# Swaps in an antibody Fv against a DUF7683 protein

The starting design is an antibody Fv modelled across the strands and adjoining loops of a DUF7683 domain-containing protein from Microcystis aeruginosa. Every structure and outcome here is computed, not measured.

Target: MNNKIDNIELIRVLVWFNKDNDDYVGEYTLNILDINELKKIFNVTDSDEQMINCYPVFVEQASYLESLLNIEIDLEKYDYFVECYGNK

Starting design: VH: EVQLVESGGALVQPGRSLRLSCAASGFNFGEANLHWVRQAPGKGLEWVSGIKRFSTGTGYADSVKGRFTISRDNAKNSLYLQVNSLRAEDTALYYCVKIYRSYIIALGWVDYDAYWGQGTLVTVSS VL: DIVMTQFPLSLPVTPGEPASISCRSSQSLVQSNGYNTLDWYLQKPGQSPQLLIYLASNRDSGVPDRFSGSGSGTDFTLKISRVEAEDVGVYYCMQVSATLTFGQGTRLEIK

A model of the two together, with the target as the first chain:
């Protein structure tokens, strides 16, 4: 997994918000993922090689993440995103 | 550099319609929560409408529900507000507002942006 | 609906003296991760609002350190340790959720 840009370690997080009021609800740090498969599921283009942009989780992504992380995702109640940040 | 440029404001009679636009640059447009905020002459700031990133939801102030429609075109990096059935109380300077926040515990640091355009003036007068 | 109440609404200040503006929210603004979704803005005459403080206590880039924000839950305070002439304008607190809600504004003037 390619987690560095310009000597900055990357932190990838699944984060979710209450759909009604947009309040923060929770997060899950993604430590052990195959970035190439993640890029396929999230339809990441070649212009974002290291998947540093924010990507929404819809039904296809939710099915993948529930299985991979053994968590429950409720798209009726929450908006989920995969976000990436530099760790300095 | 982030830029938000509003347009479409005009002097119009009550009952008419306008389409306000906000051209955006300098950031990943699809990832941004965007809002319209207005300010009547000599008055305070009033939220009008918002549209979530990735077009996952919209919201409206009660005073404009049913008359105003917010939309975005991510391919054109543009935010729109269709303002119908205009009334005298809709007279205001209309701002395009970008707010992005990341307050993730794992990050241990907040990443925050808030940008306002210069506004476009809507005057509703008979 | 969240209601934001500012006080005072008018704040005449002698240059060099401190100033304090209070903001009260009708609902708690603290998120489950401990951050408060409350921002402070300054609108100088003839200008768009500009961000001063985000998430209750964080100064935006380029904001002088004489500005500070504090508070949690429903009660928030903006302080200016030493008012300068350039600080004249209207100060707004704003809650950030799926909507934005502003206080009425506090007009700071040099007396």
């Amino acid at each position: 997994m390619n987690n560095k840009i310009d000597n900055i370690e990357l932190i990838r997080v699944l984060v979710w918000f209450n759909k009604d009021n947009d309040d923060y609800v929770g997060e899950y740090t993604l430590n052990i993922l195959d970035i190439n498969e993640l890029k396929k599921i999230f339809n990441v283009t070649d212009s974002d090689e290291q998947m540093i942009n924010c990507y929404p989780v819809f039904v296809e992504q939710a099915s993948y993440l529930e299985s991979l992380l053994n968590i429950e995702i409720d798209l009726e109640k929450y908006d989920y995103f995969v976000e990436c940040y530099g760790n300095k | 550099e982030v830029q938000l440029v509003e347009s479409g404001g005009a002097l119009v009679q009550p009952g008419r319609s306008l389409r306000l636009s906000c051209a955006a640059s300098g950031f990943n447009f699809g990832e941004a929560n965007l809002h319209w905020v207005r300010q009547a002459p000599g008055k305070g700031l009033e939220w009008v409408s918002g549209i979530k990133r990735f077009s996952t939801g919209t919201g409206y102030a009660d005073s404009v529900k049913g008359r105003f429609t917010i939309s975005r075109d991510n391919a054109k990096n543009s935010l729109y507000l269709q303002v119908n059935s205009l009334r005298a109380e809709d007279t205001a300077l209309y701002y395009c507002v970008k707010i992005y926040r990341s307050y993730i515990i794992a990050l241990g640091w907040v990443d925050y942006d808030a940008y306002w355009g210069q506004g476009t003036l809507v005057t509703v007068s008979s | 609906d969240i209601v934001m109440t500012q006080f005072p609404l008018s704040l005449p200040v002698t240059p060099g003296e401190p100033a304090s503006i209070s903001c009260r929210s009708s609902q708690s603004l603290v998120q489950s991760n401990g951050y408060n979704t409350l921002d402070w803005y300054l609108q100088k005459p003839g200008q768009s609002p500009q961000l001063l403080i985000y998430l209750a206590s964080n100064r935006d880039s380029g904001v002088p350190d004489r500005f500070s924000g504090s508070g949690s839950g429903t009660d928030f305070t903006l302080k200016i340790s030493r008012v300068e002439a350039e600080d004249v304008g209207v100060y707004y607190c704003m809650q950030v959720s799926a909507t934005l809600t502003f206080g009425q504004g506090t007009r700071l003037e040099i007396k």

Numbering is sequential along each chain rather than following an antibody scheme. Binder residues are marked VH or VL.

CDR-H3 lies over target Tyr24, Glu27 and Tyr85. In CDR-H2, VH Lys52 and VH Arg53 form salt bridges with target Asp79 and Glu83 respectively, while VH Phe54 rests on target Cys54, Pro56 and Phe81. CDR-H1 meets target Asn53 and Cys54, and VL lines the target stretch from Asn21 to Val25. Each round makes swaps in the working design, the best so far.

## Round 1: VH Y103L+L107Q, VL Q31H

These swaps are predicted to diminish binding sharply, so the starting design stays. In CDR-H3, VH Tyr103 originally lies against target Tyr24 and VH Leu107 against Tyr85. In CDR-L1, VL Gln31 hydrogen-bonds to the target Tyr24 backbone. The variant cannot be placed reliably, so lost aromatic and nonpolar packing is only a possible cause.

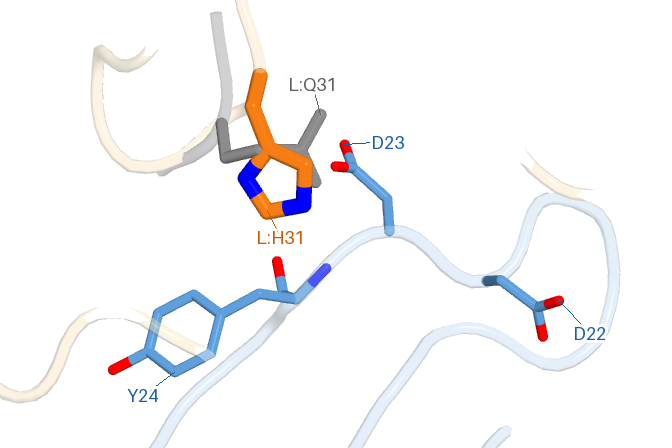
VL Q31H near target Asp22, Asp23 and Tyr24, with the old side chain gray, the new one orange and the target blue. These views use one predicted model apiece and draw its polar contacts as dashes; the discussion ignores those that don't recur across predictions.

## Round 2: VH N28R+I104H

The pair is predicted to boost binding and enters the working design. In CDR-H1, VH Asn28 only grazes target Asn53, whereas the longer arginine lies against it and hydrogen-bonds to it. VH His104 keeps the isoleucine's contact with target Tyr85 but leaves Val13, Val15 and Glu27.

Elsewhere, target Asp22 gains a hydrogen bond from VH Asn33 and a salt bridge from VH Arg101, and VH Tyr103 reaches target Phe17. VH Ser102 and VH Ile105 lose hydrogen bonds to target Tyr85 and Glu27. This resettling may explain the gain, which cannot be assigned to either swap alone.

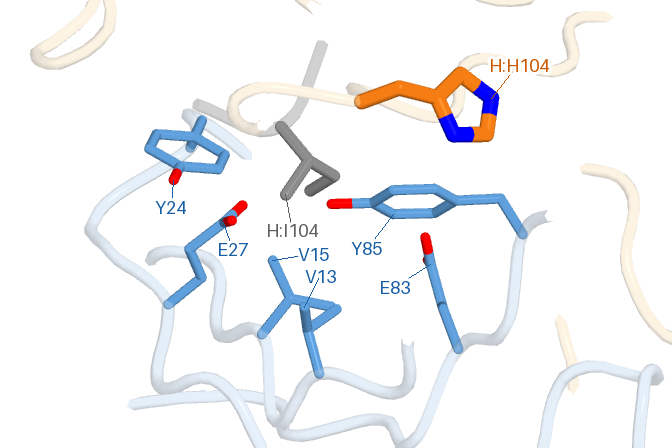
VH I104H among target Val13, Val15, Glu27 and Tyr85.

## Round 3: VH R53G+R101Y, VL S97D

Predicted binding diminishes greatly, and the swaps are dropped. They remove the arginines that pair with target Glu83 and Asp22, and replace a CDR-L3 serine touching target Asn21 with an acid. A more negative binder plausibly suits this acidic surface poorly, though there is no dependable pose to check.

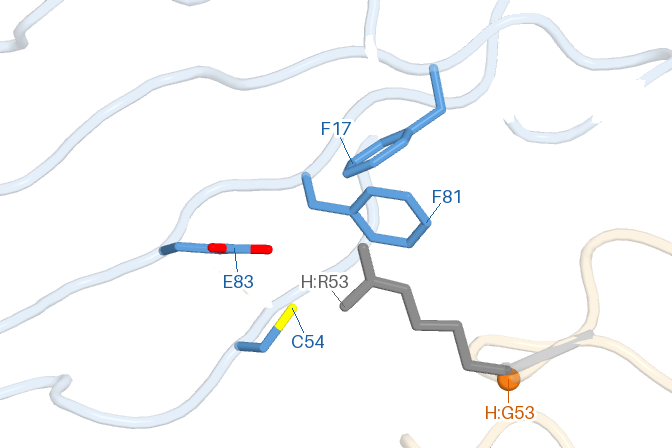
VH R53G, overlaid on the earlier design's pose, near target Phe81 and Glu83.

## Round 4: VH R28N+Y103W, VL Q31R

This combination is expected to diminish binding substantially and is discarded. VH Trp103 does not reproduce the tyrosine's fit against target Phe17 and Tyr24, perhaps because it is bulkier. VL Arg31 still touches target Asp23 but lacks the glutamine's bond to the Tyr24 backbone, and VH Asn28 gives up the bond to target Asn53. VH Asn33 and VH Arg101 also release target Asp22.

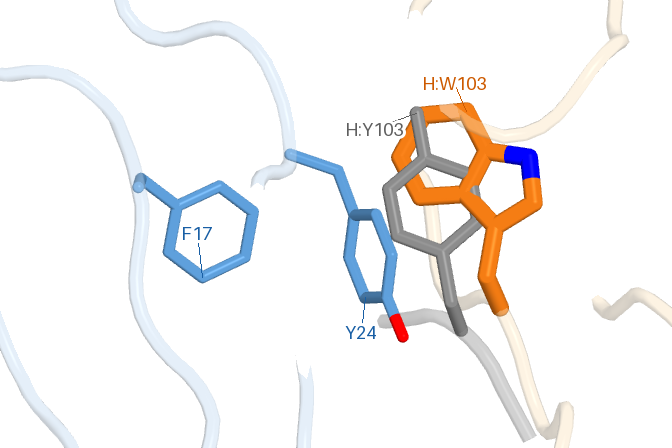
VH Y103W beside target Phe17 and Tyr24.

## Round 5: VH Y103Q+L107K, VL S97P

Binding is predicted to diminish steeply, leaving the working design unchanged. VH Gln103 keeps contact with target Phe17 but not Tyr24. VH Lys107 abandons the leucine's place on target Tyr85 and Asn87, and VL Pro97 sits against target Asp22 instead of Asn21. CDR-H1 also loses hydrogen bonds. The polar replacements probably cover the target's tyrosine rings less well, although the proline may contribute too.

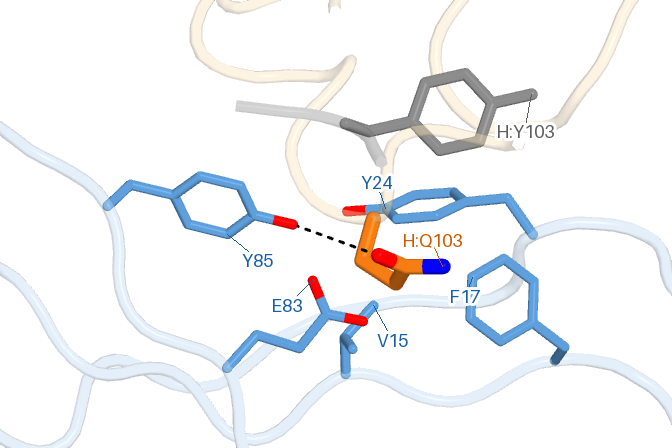
VH Y103Q with target Phe17, Tyr24 and Tyr85.

## Round 6: VH S102K

On its own, this swap is predicted to boost binding, and it is carried forward. The CDR-H3 serine hydrogen-bonds to target Glu83. Lysine instead lies along that residue and reaches the backbone of target Cys84. Its length, and its positive charge beside an acid, seem to outweigh the loss of the VH Glu31 bond to the target Cys54 backbone.

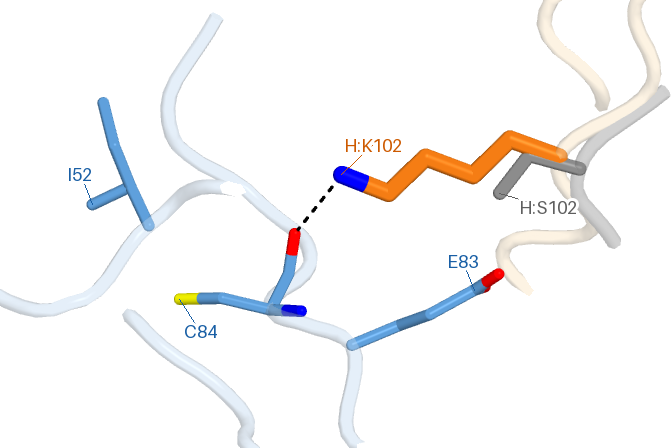
VH S102K near target Ile52, Glu83 and Cys84.

## Round 7: VH R101K+I105T, VL S97G

A predicted boost in binding brings all three into the working design. VH Ile105 merely rests on target Tyr24 and Glu27, while threonine, similarly branched but bearing a hydroxyl, hydrogen-bonds to them. VH Lys101 preserves the arginine's bonds to target Asp22 and adds contact with Phe17. VL residue 97 stays on the fringe, and VL Gln31 loses its packing against target Tyr24. The threonine's polar fit is an appealing explanation, but it is not tested alone.

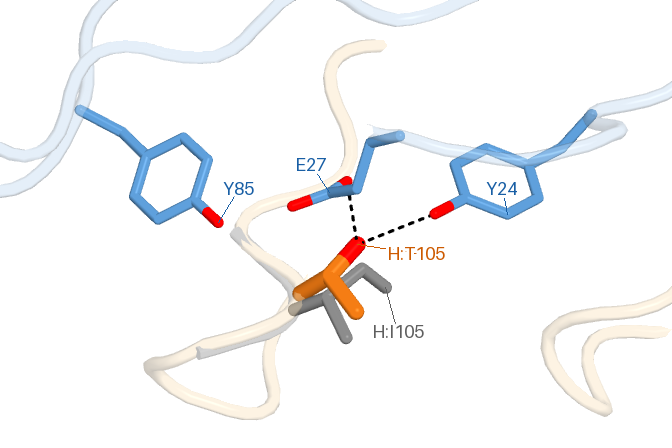
VH I105T beside target Tyr24, Glu27 and Tyr85.

## Round 8: VH K52W+T56I

These CDR-H2 swaps are predicted to diminish binding severely and are not kept. VH Lys52 pairs with target Asp79 and bonds to the Lys19 backbone, whereas tryptophan finds no lasting partner. VH Ile56 makes closer contact with target Phe58 and Asp79 than threonine does, but this apparently cannot replace the charge pair.

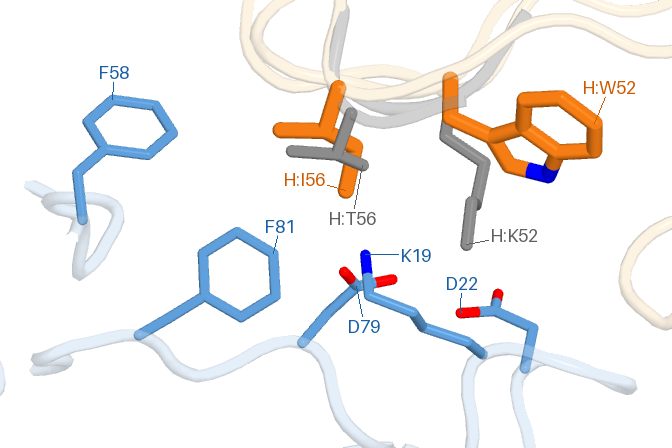
VH K52W+T56I near target Lys19, Phe58 and Asp79.

## Round 9: VH K52S+K102R

Modelled binding is greatly diminished, so both lysines stay. The short, neutral VH Ser52 loses target Lys19 and Asp79, although VH Thr56 now hydrogen-bonds to them. VH Arg102 retains the bond to the target Cys84 backbone and also engages Ile52 and Glu83. Taken with round 8, this points to the missing Asp79 salt bridge as the likelier cause.

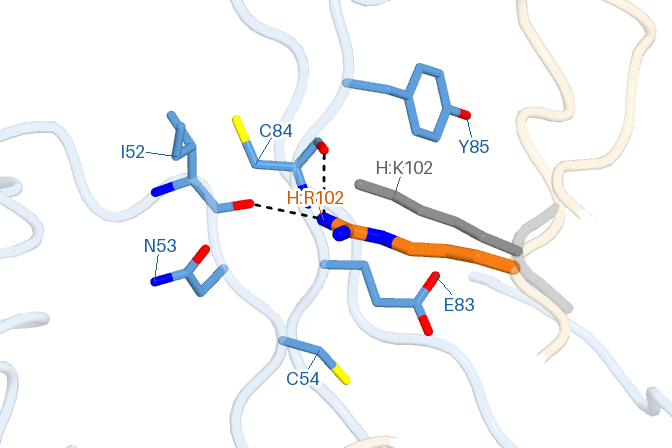
VH K102R among target Ile52, Glu83 and Cys84.

## Round 10: VH R28N+W109D+D111Y

Predicted binding is essentially unchanged, and the working design stands. VH Asn28 loosens contact with target Asn53, while VH Glu31 regains its bond to the target Cys54 backbone. In CDR-H3, VH Trp109 only brushes target Lys88, and its replacement has no stable contact. Neither side chain at VH 111 engages the target. These positions appear to carry little load, unless their effects cancel.

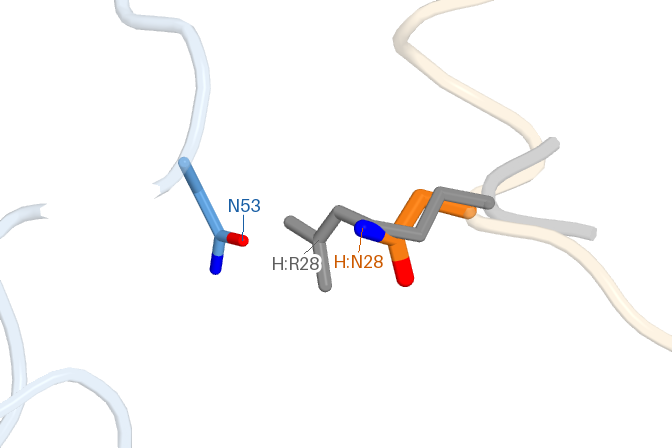
VH R28N beside target Asn53.

## Round 11: VH K101H+L107W, VL G97Y

The set is predicted to diminish binding heavily and is rejected. VH His101, shorter than lysine and mostly uncharged, loses target Asp22 and Phe17. VH Trp107 keeps the leucine's contacts with target Ile11 and Tyr85 and adds Asn87, while VL Tyr97 hardly meets the target. VH Asn33 and VH Ala106 also detach from target Asp22 and Tyr85 respectively. Lost charge and added bulk may both matter.

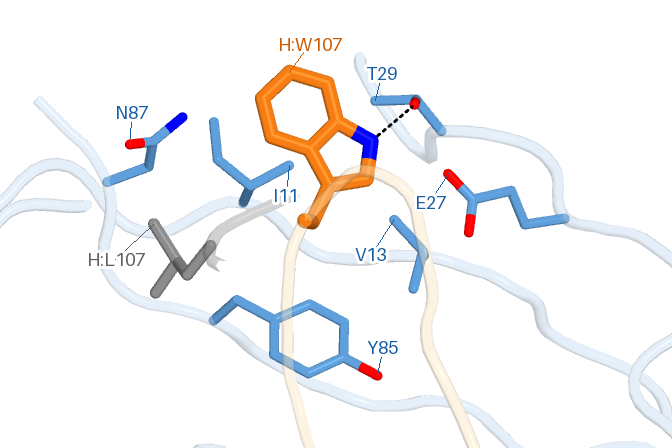
VH L107W, with the old binder overlaid on the new pose, near target Ile11, Tyr85 and Asn87.

## Round 12: VH E31K+F54K

Together these are expected to diminish binding drastically, and neither is kept. VH Glu31 originally touches target Cys54, and VH Phe54 covers target Cys54, Pro56 and Phe81. Lysine is probably a poor match for that nonpolar patch, but the variant's placement is too uncertain to show this.

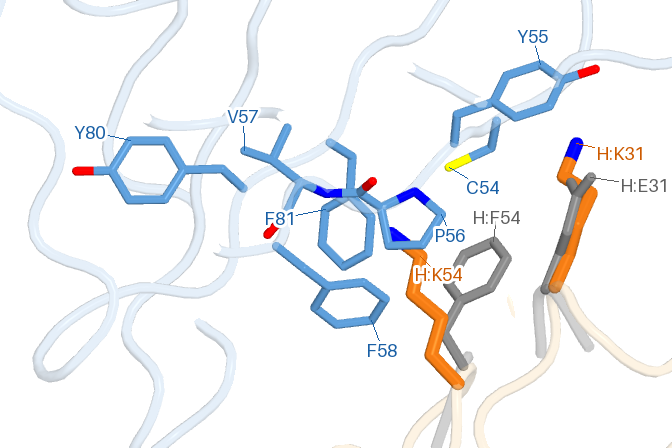
VH E31K+F54K, overlaid on the earlier design's pose, near target Cys54, Pro56 and Phe81.

## Round 13: VH R53I

This single swap is predicted to diminish binding, so arginine remains. Isoleucine still lies against target Phe81 but cannot form the salt bridge with Glu83, suggesting that packing alone is not enough here. Elsewhere, VH Lys101 slips off target Phe17 and VH Glu31 recovers its bond to the target Cys54 backbone.

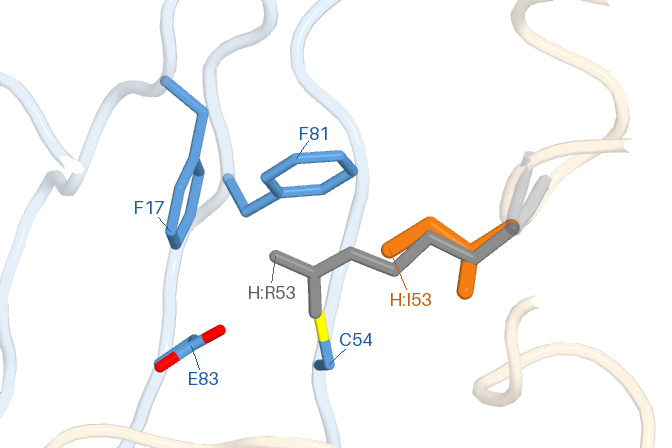
VH R53I beside target Phe81 and Glu83.

## Round 14: VH K101R

Restoring arginine leaves predicted binding about level, and lysine is retained. Either residue forms a salt bridge with target Asp22 and bonds to its backbone. Only lysine touches target Phe17, so that contact seems dispensable. By inference, the gain in round 7 owes more to VH I105T, VL S97G or both.

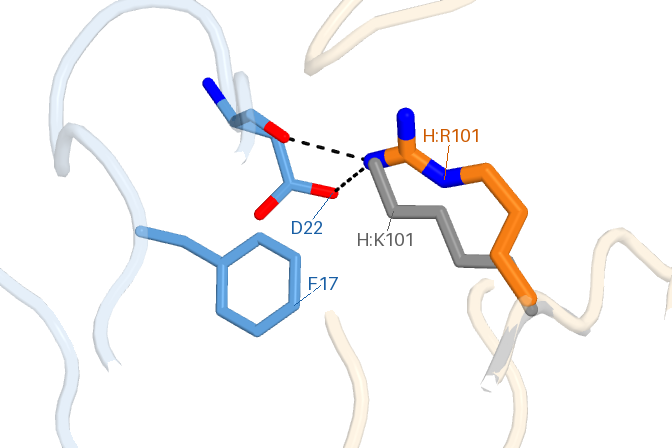
VH K101R with target Phe17 and Asp22.

## Round 15: VH Y103V+T105G

The prediction is for diminished binding, and the pair is set aside. VH Val103 trades the ring's packing against target Phe17 and Tyr24 for a backbone hydrogen bond to Tyr85. VH Gly105 loses the threonine's bonds to target Tyr24 and Glu27, and VH Lys101 releases target Asp22 and Phe17. New links, including VH Lys102 to target Glu83 and VH His104 to target Glu27, apparently fail to compensate.

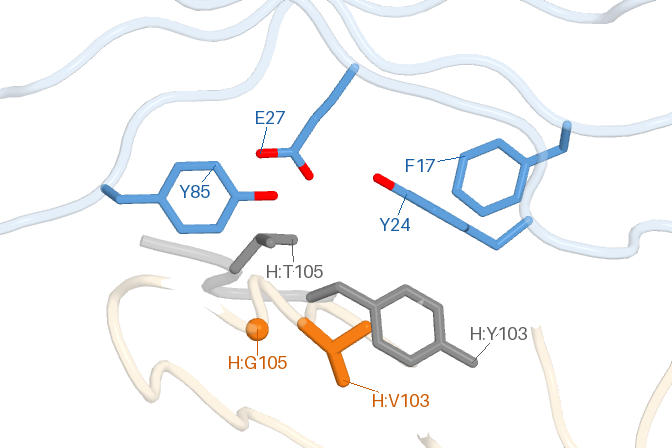
VH Y103V+T105G among target Phe17, Tyr24, Glu27 and Tyr85.

## Round 16: VH N33T, VL Q31N

These swaps are predicted to diminish binding sharply and are not adopted. In CDR-H1, VH Thr33 loses the asparagine's hydrogen bond to target Asp22. VL Asn31, a carbon shorter than glutamine, only skims target Asp23 and Tyr24 and lacks the backbone bond. VH Lys101 also leaves target Asp22 and Phe17. This polar network seems to depend on exact reach, so even conservative swaps can upset it.

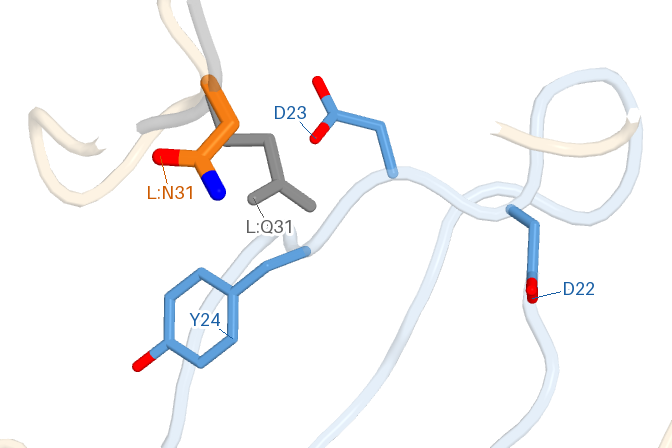
VL Q31N near target Asp22, Asp23 and Tyr24.

## Final design: VH N28R+R101K+S102K+I104H+I105T, VL S97G

The working design from round 7 is the best overall. It is predicted to bind far better than the starting design, and its interface is modelled with confidence.

Final design: VH: EVQLVESGGALVQPGRSLRLSCAASGFRFGEANLHWVRQAPGKGLEWVSGIKRFSTGTGYADSVKGRFTISRDNAKNSLYLQVNSLRAEDTALYYCVKIYKKYHTALGWVDYDAYWGQGTLVTVSS VL: DIVMTQFPLSLPVTPGEPASISCRSSQSLVQSNGYNTLDWYLQKPGQSPQLLIYLASNRDSGVPDRFSGSGSGTDFTLKISRVEAEDVGVYYCMQVGATLTFGQGTRLEIK

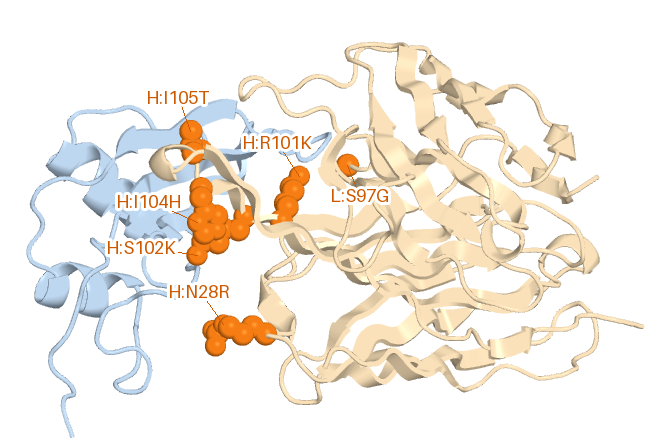
The whole final complex, with the target pale blue, the binder pale orange and side chains that differ from the start as orange spheres.

## What this target wants

The predictions favor long, positive side chains facing the target's acids: VH Lys52 at Asp79, VH Arg53 at Glu83, and lysine or arginine at VH 101 for Asp22. VH Lys102 adds reach to the target Cys84 backbone. Single swaps support the choices at VH 53, 101 and 102, while the other preferences are inferred from combinations.

The favored designs cover the target's rings with aromatic or nonpolar groups: VH Phe54 on Pro56 and Phe81, VH Tyr103 on Phe17 and Tyr24, and VH His104 and VH Leu107 on Tyr85. They also offer polar groups of suitable length, with VH Asn33 at target Asp22, VH Thr105 at target Tyr24 and Glu27, and VL Gln31 at the target Tyr24 backbone. VH 28, 109 and 111 appear more tolerant.

The predictions argue against removing the salt bridges, putting polar or charged side chains at VH 54 or 107, replacing VH Tyr103, or disturbing the network around target Asp22.